# Tuning a minibinder against a pyridoxamine 5'-phosphate oxidase domain protein

The target was a pyridoxamine 5'-phosphate oxidase N-terminal domain-containing protein from the Parcubacteria group.

Target sequence: MNNKSKEEALDFLMSQKGGVISTVSNNQPHSAYVFYDADEDFSVYFGTVIESNKHSNIQENNKVAFVVQTVNPPKTIQIRGEAFEVKDTEVLKNALANYVDIAKDQIKNSAPVTKIDAHGNLILYKIKPNWIKWSDFSGSGEGLVGTILLGDSR

Starting minibinder sequence: SEQDELELKALKLKAKAIVEFQDGPGAFTEAEEQRMLEIVNAPATVPPETVIRQAEEFFAARRRRLQ

Folding the sequences together gives this model.
């Protein structure tokens, strides 16, 4: 992916506020919509609680997928990576402040989408990407597709 | 520091309220949604102890309603 496409992908990721995370346990996938914050390294931050399927799946297998899509204009970013709990106090404090700022504005425009009784203490995860696919079909009839490889994807 | 720990706890409770709005044990009422928005939008000048107390009261009231 060239630098212009990378900038466009990052701008899209940083401008959107929610996406779908996919996690897995025993070959059984699970997907959920989450509010998120992103940084300039394409890292994705999202919150969950200890008694959630997202938390338990990530503890078993921290390989995750993440997707953000709009329909109008038609853009999609797909991310694969590994999820890590944010534990350093200063990093956590800053990431939570950003997450709260992003997510609080989305509450007025969001319907609740829970079907699972999640409870317990808050956990903040960081997705460290190792593979990214960007698709933008909003232009004059041609799509833009790029793949970014970030280190070892194994 | 104790102040940093209180600030972190307040942020965790704000984030937890947002997560419970999405994934929690039941839908928020209009009153709960409004109260949550007041708590999470509290300006930085509000002491973290105040945010913690307000959030804990919010969660306690919500647990009672859901019983």

All structures and effects on binding here are a prediction model's presumably reasonable guesses, not measurements.

## Trial 1

The variant with Ala15 to Leu and Ile18 to Gln was predicted to be a far worse binder than the starting design, which remained the reference, the best design so far. On the binder's first helix, Ala15 had nestled against target Tyr99 and Leu122, and Ile18 against target Phe35, Val100 and Ala103. The variant could not be placed reliably. Leucine may have crowded a tight spot, or polar glutamine may have suited the hydrophobic patch poorly.

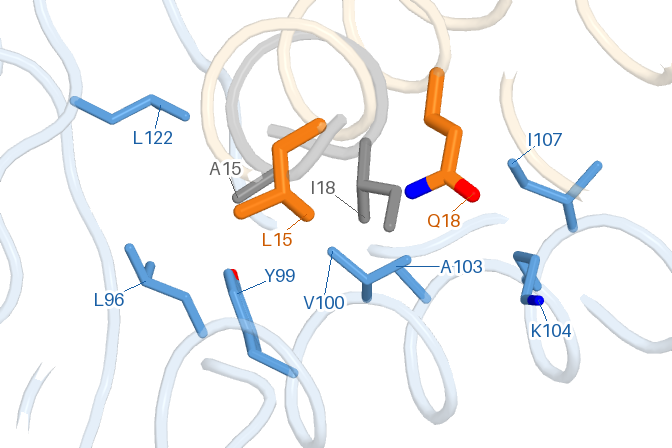
Ala15 to Leu and Ile18 to Gln, with old side chains gray, new ones orange and target residues, including Tyr99, Val100 and Leu122, blue. Only one of the repeated predictions is pictured each time, with dashes for its possible hydrogen bonds; some don't hold up in repeat predictions, and the text doesn't count them.

## Trial 2

For Asp23 to Glu with Glu33 to Lys, the model predicted improved binding, and both mutations entered the reference. Glu23 kept aspartate's salt bridge to target Lys54 and, being one carbon longer, also reached target Thr48 with a hydrogen bond and touched Lys115. On the binder's second helix, Lys33 stayed against target Ile107 and added hydrogen bonds to the target backbone at Ile107 and Ser110. Either set of additions could explain the gain.

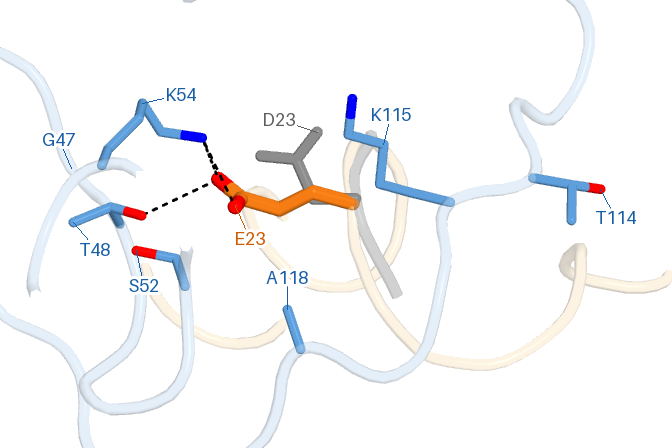
Asp23 to Glu, with target Thr48, Lys54 and Lys115.

## Trial 3

The binder with Phe21 to Tyr, Gln34 to Ala, Val40 to Leu and Val51 to Ile was a stronger predicted hit than the reference, and all four were kept. Tyr21 preserved the ring's contacts with target Ile107 and Pro112, added Ala111, and hydrogen-bonded to the backbone of target Ser110, presumably through its new hydroxyl. Leu40 lay against target Lys104 as valine had, while binder positions 34 and 51 made no lasting contact. Tyrosine offered the most visible explanation, but was not tested alone.

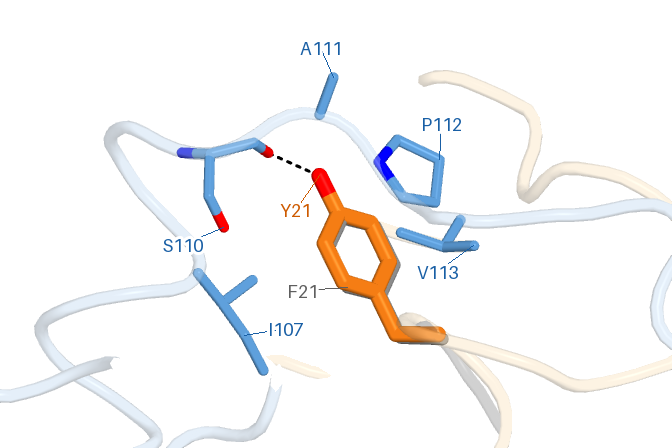
Phe21 to Tyr, with target Ile107, Ser110, Ala111 and Pro112.

## Trial 4

With Glu7 to Arg, Val19 to Ile, Gln22 to Met and Leu37 to Ala in place, predicted binding was far weaker than for the reference. No trustworthy complex emerged. Glu7 had formed a salt bridge with target Lys93, which arginine would be expected to repel. The other mutations altered side chains that had rested on target Gly47 through Val49, Phe35, Ile107 and Lys108, so the damage could have had several sources.

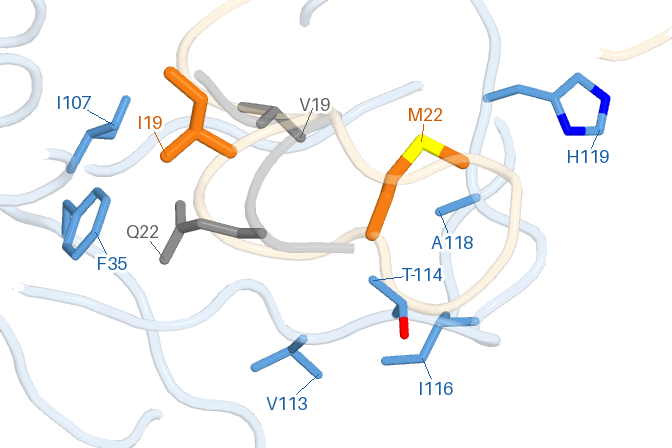
Gln22 to Met and Val19 to Ile, overlaid on the earlier design's pose, with target Phe35, Val113 and Ile116.

## Trial 5

The Leu11 to Met variant was modelled as a worse binder than the reference and was dropped. Leucine had sat against Lys93, Leu96 and Ala97 on a target helix. Methionine kept the latter two but traded Lys93 for Val100. Since both side chains are hydrophobic, shape probably mattered, with branched leucine fitting better than the more flexible methionine.

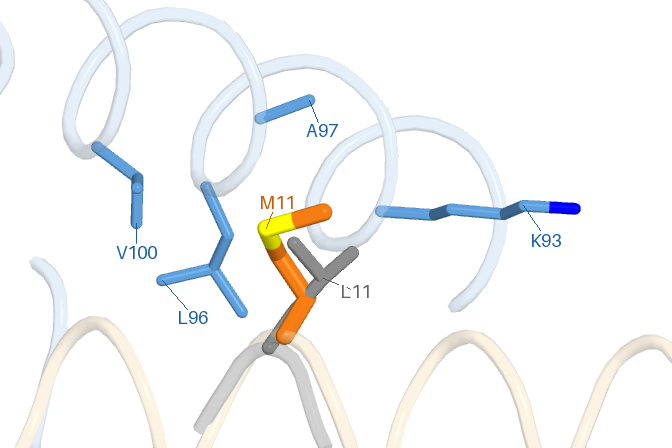
Leu11 to Met, with target Lys93, Leu96, Ala97 and Val100.

## Trial 6

For Asp4 to Lys, Lys14 to Tyr, Leu37 to Ile and Leu40 to Met, the model predicted severely impaired binding, so the reference stood. Reversing the charge at binder position 4 removed a salt bridge to target Lys93, and binder Glu7 also stopped packing against that lysine. Tyr14 and Met40 kept their predecessors' partners, while Ile37 held target Ile107 but lost Lys108. The disruption around Lys93 was a plausible cause, though not an isolated one.

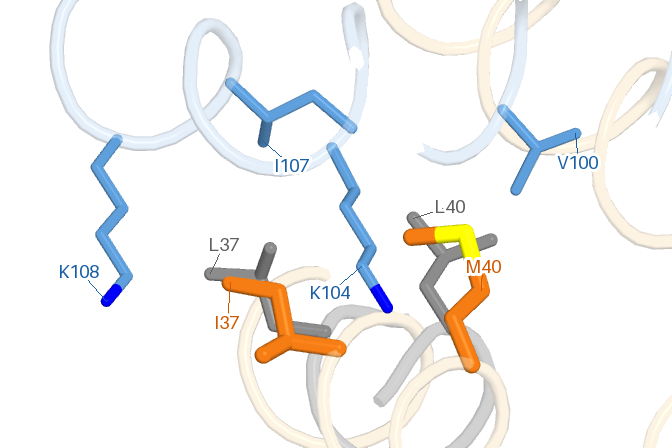
Leu40 to Met and Leu37 to Ile, with target Lys104, Ile107 and Lys108.

## Trial 7

The binder with Lys12 to Glu and Val19 to Ala was a weaker predicted hit than the reference and was set aside. Position 12 shifted from target Leu122 to Leu96. Val19 had spanned Gly47, Thr48 and Val49 on a target strand, whereas the smaller alanine reached only Thr48. Thinner packing there may have outweighed the new contacts that binder Glu23 made with the same strand.

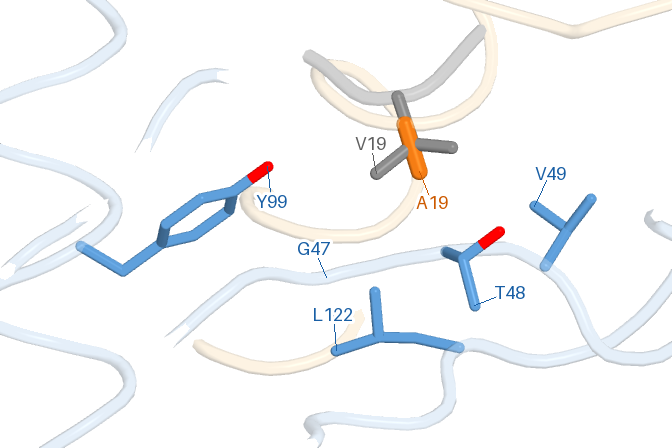
Val19 to Ala, with target Gly47, Thr48 and Val49.

## Trial 8

With Pro25 to Tyr in place, computed binding was weaker than for the reference, so proline stayed. This binder loop residue had only grazed target Ile116, Asp117 and Ala118. Tyrosine settled against Ala118, which binder Glu23 no longer touched, and other contacts appeared nearby. These changes did not clearly explain the loss; proline's rigidity may have helped shape the loop.

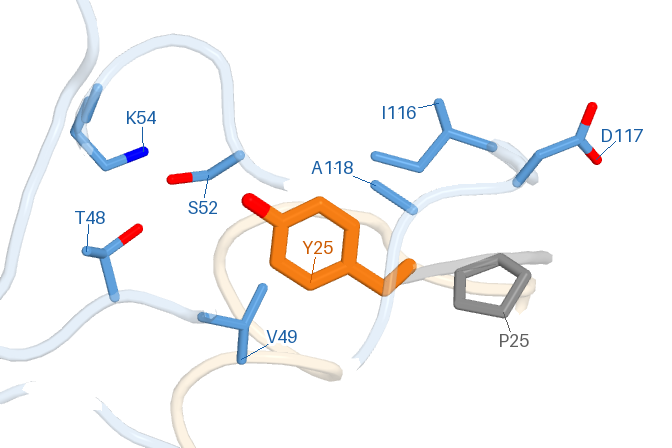
Pro25 to Tyr, with target Ile116, Asp117 and Ala118.

## Trial 9

The Leu37 to Ile variant was predicted to be about as good a binder as the reference, which kept its leucine. Both isomers leaned on target Ile107 and Lys108, suggesting that this spot accepts either branching pattern. The large loss in trial 6 therefore probably came from the other mutations or from their combination.

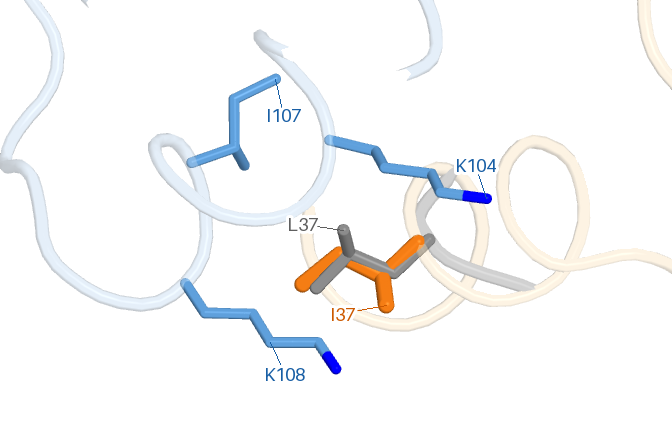
Leu37 to Ile, with target Lys104, Ile107 and Lys108.

## Trial 10

For Met36 to Ala with Thr50 to Glu, the model predicted improved binding, making this the new reference. Alanine gave up most of methionine's contact with target Ile107, and position 50, on the binder's third helix, had no stable target partner before or after. Packing shifted elsewhere: binder Ile18 exchanged target Ile107 for Lys104, Val19 exchanged Val49 for Leu122, and Tyr21 exchanged Ala111 for Ser110. The binder may have seated itself better, but the contacts gave no clear reason.

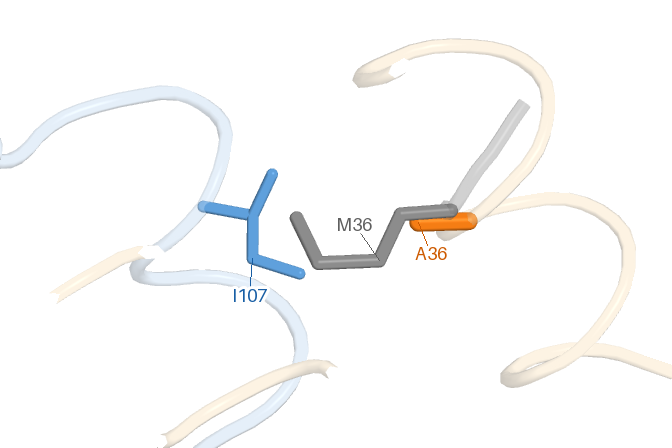
Met36 to Ala, with target Ile107.

## Trial 11

The binder with Gln22 to Trp and Pro25 to Trp was a far weaker predicted hit than the reference and was discarded. Gln22 had touched target Phe35 and hydrogen-bonded to the target backbone at Tyr33 and Val113. Trp22 spread over more surface but lost the Val113 bond, while Trp25 pressed against target Asp117 through His119. Binder Ile18 meanwhile lost Phe35. The bulky rings may have gained their contacts at the expense of the surrounding fit.

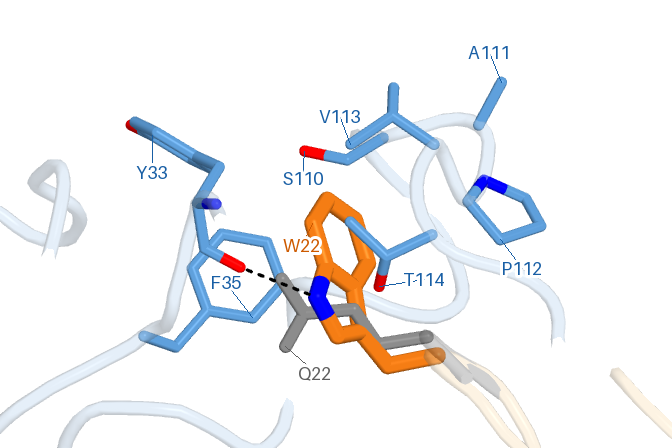
Gln22 to Trp, with target Tyr33, Phe35, Pro112 and Val113.

## Trial 12

With Leu11 to Ala and Gln22 to Leu in place, modelled binding was weaker than for the reference, and neither was kept. Ala11 reached only target Leu96, giving up Lys93 and Ala97. Leu22 lay along target Tyr33 through Phe35 but lacked glutamine's hydrogen bond to the Tyr33 backbone, and its own backbone bond moved from target Val113 to Thr114. Lost bulk at position 11 and lost polarity at 22 were both credible causes.

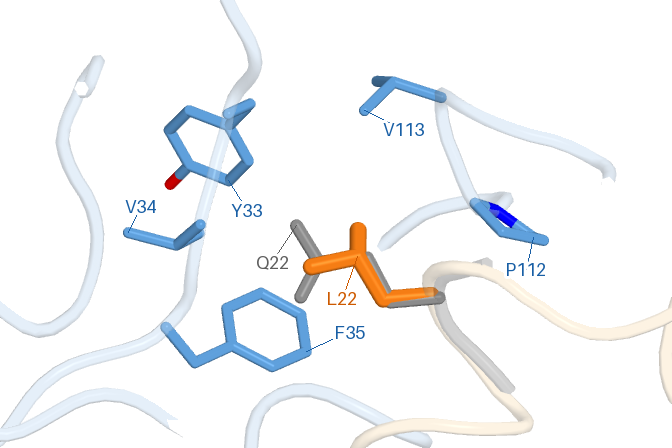
Gln22 to Leu, with target Tyr33, Val34 and Phe35.

## Trial 13

The variant with Leu40 to Ser and Arg63 to Ala was computed to be a far worse binder than the reference, which stayed unchanged. Leu40 had rested on target Lys104, whose long carbon chain offers a hydrophobic surface. Serine only brushed it, and neighboring binder Asn41 lost its hydrogen bond to that lysine. On the third helix, Ala63 gave up arginine's packing and hydrogen bond with target His119. Either site could have contributed.

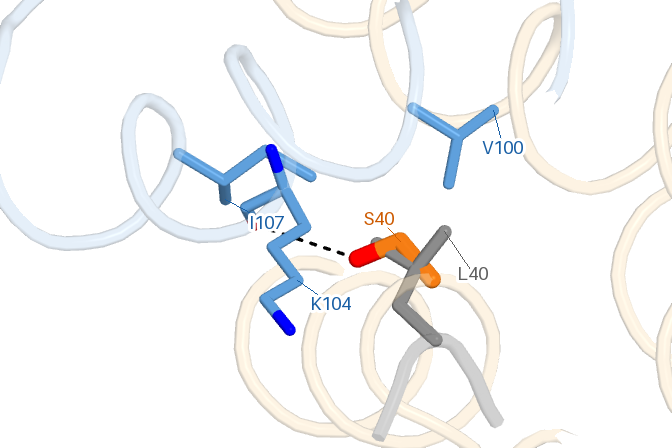
Leu40 to Ser, with target Val100, Lys104 and Ile107.

## Trial 14

For Glu7 to Arg, Leu11 to Ile, Glu23 to Asn and Leu40 to Tyr, the model predicted greatly impaired binding, and none was adopted. The variant's placement was too uncertain to read contacts from. It lacked the glutamates that had paired with target Lys93 and Lys54, as well as two leucines that had fitted against helical target surface. Both charge and shape may have been mismatched.

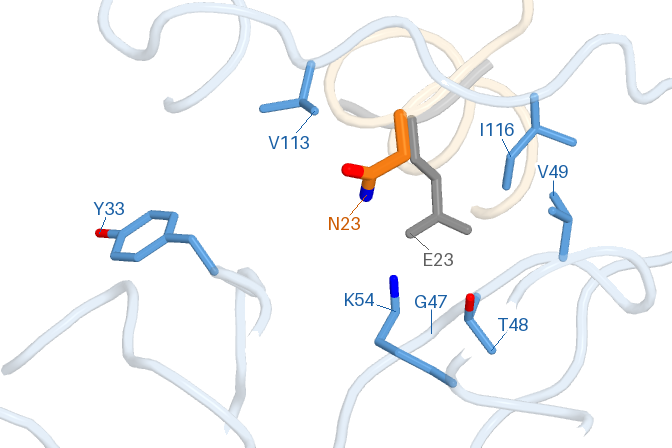
Glu23 to Asn, overlaid on the earlier design's pose, with target Thr48, Val49 and Lys54.

## Trial 15

The binder with Lys14 to Gln and Arg63 to Glu was a far weaker predicted hit, leaving the reference in place. Lys14 had lain against target Val100, and Arg63 had engaged target His119. Both replacements were shorter, and together they made the binder more negative. Either effect might have mattered, but there was no dependable complex to show how.

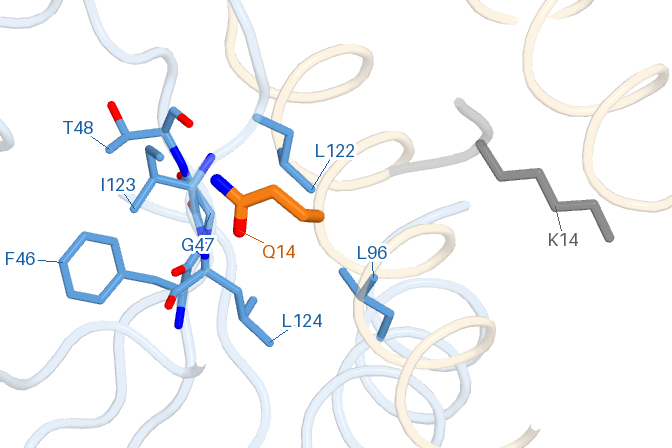
Lys14 to Gln, overlaid on the earlier design's pose, with target Thr48, Leu96 and Leu122.

## Trial 16

With Lys16 to Arg, Tyr21 to Asn, Ala27 to Val and Arg63 to Leu in place, expected binding was far weaker than for the reference, and the set was dropped. The model found no convincing arrangement. Lys16 had hydrogen-bonded to the backbone of target Gly120, and Arg63 to target His119, while Ala27 had no regular partner. Removing Tyr21's ring from target Ile107, Ser110 and Pro112 was a likely cost, though not a separable one.

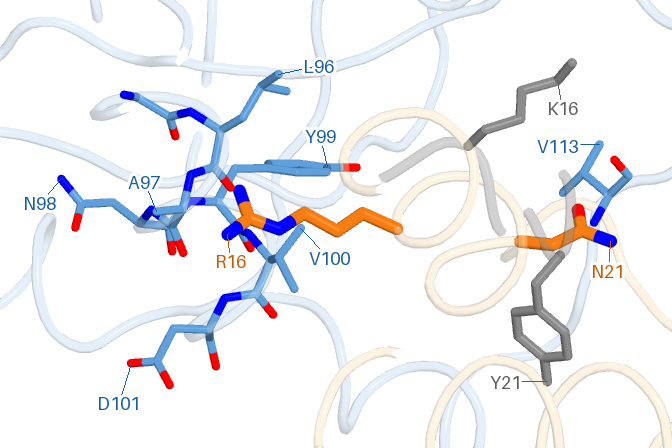
Tyr21 to Asn and Lys16 to Arg, overlaid on the earlier design's pose, with target Leu96, Tyr99 and Val113.

## Trial 17

The Ala27 to Gln variant was predicted to be a better binder than the reference and replaced it. Alanine in this binder loop had made no lasting target contact, and glutamine only skimmed target Pro112 and Lys115. Binder Arg63 even lost its hydrogen bond to target His119, so that bond was apparently dispensable. The contacts did not explain the gain, although a polar side chain may suit the interface's edge.

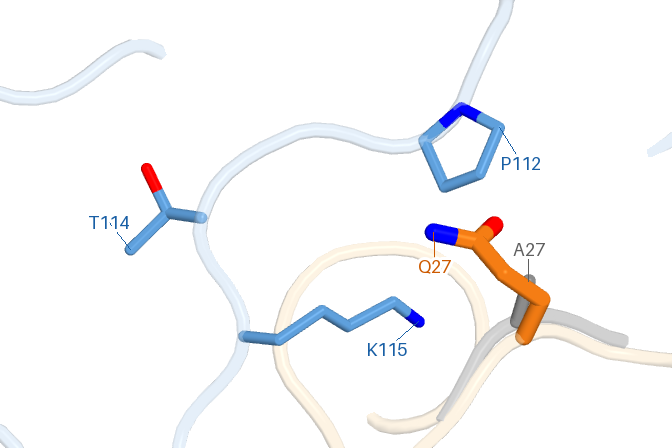
Ala27 to Gln, with target Pro112, Thr114 and Lys115.

## Trial 18

For Leu40 to Asp, the model predicted severely impaired binding, and leucine was retained. An acid beside target Lys104 might seem to promise a salt bridge, yet the variant had no reliable bound position. Leucine had probably been using the lysine's hydrocarbon stem, which short, charged aspartate would cover poorly.

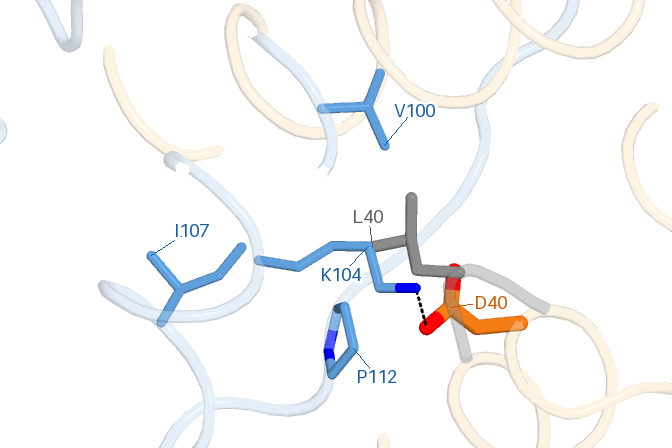
Leu40 to Asp, with target Val100, Lys104 and Ile107.

## What this target wants from a binder

The best design came from trial 17, with a confidently modelled interface and far better predicted binding than the start. It carried Phe21 to Tyr, Asp23 to Glu, Ala27 to Gln, Glu33 to Lys, Gln34 to Ala, Met36 to Ala, Val40 to Leu, Thr50 to Glu and Val51 to Ile.

Final sequence: SEQDELELKALKLKAKAIVEYQEGPGQFTEAEKARALEILNAPATVPPEEIIRQAEEFFAARRRRLQ

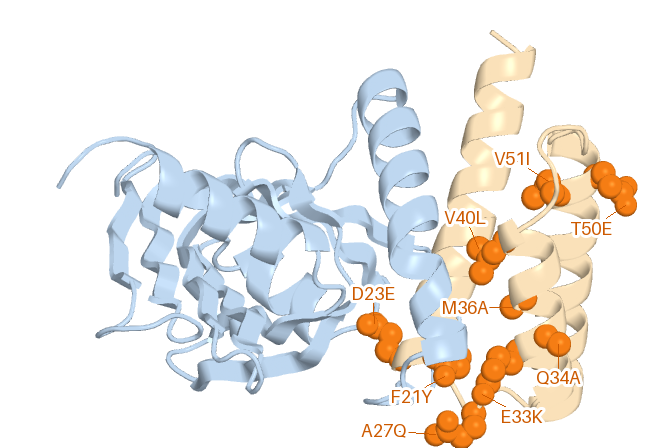
The final complex, with the target pale blue, the binder pale orange and side chains that differ from the start as orange spheres.

The predictions favored a closely fitted hydrophobic face on the binder's first helix: Leu11 against target Leu96 and Ala97, small Ala15 against Tyr99 and Leu122, Ile18 against Phe35 and Val100, and Val19 against Gly47 and Thr48. Acids flanked it, with binder Asp4 and Glu7 pairing with target Lys93, and Glu23 with Lys54.

Near that helix's end, the favored residues combined packing with hydrogen bonds to the target backbone: binder Tyr21 at target Ile107 and Ser110, Gln22 at Val113, and Glu23 at Val49 and Ile116. The following binder loop did best with Pro25 and Gln27. Further support came from binder Leu37 (or isoleucine) on target Ile107, Leu40 and Asn41 on Lys104, and Arg63 on His119.

Single mutations argued against methionine at binder position 11, tyrosine at 25 and especially aspartate at 40. Less certainly, since these came in combinations, the predictions disfavored positive charges facing target Lys93, tryptophans at binder positions 22 and 25, and smaller side chains at 11, 19, 21, 40 or 63.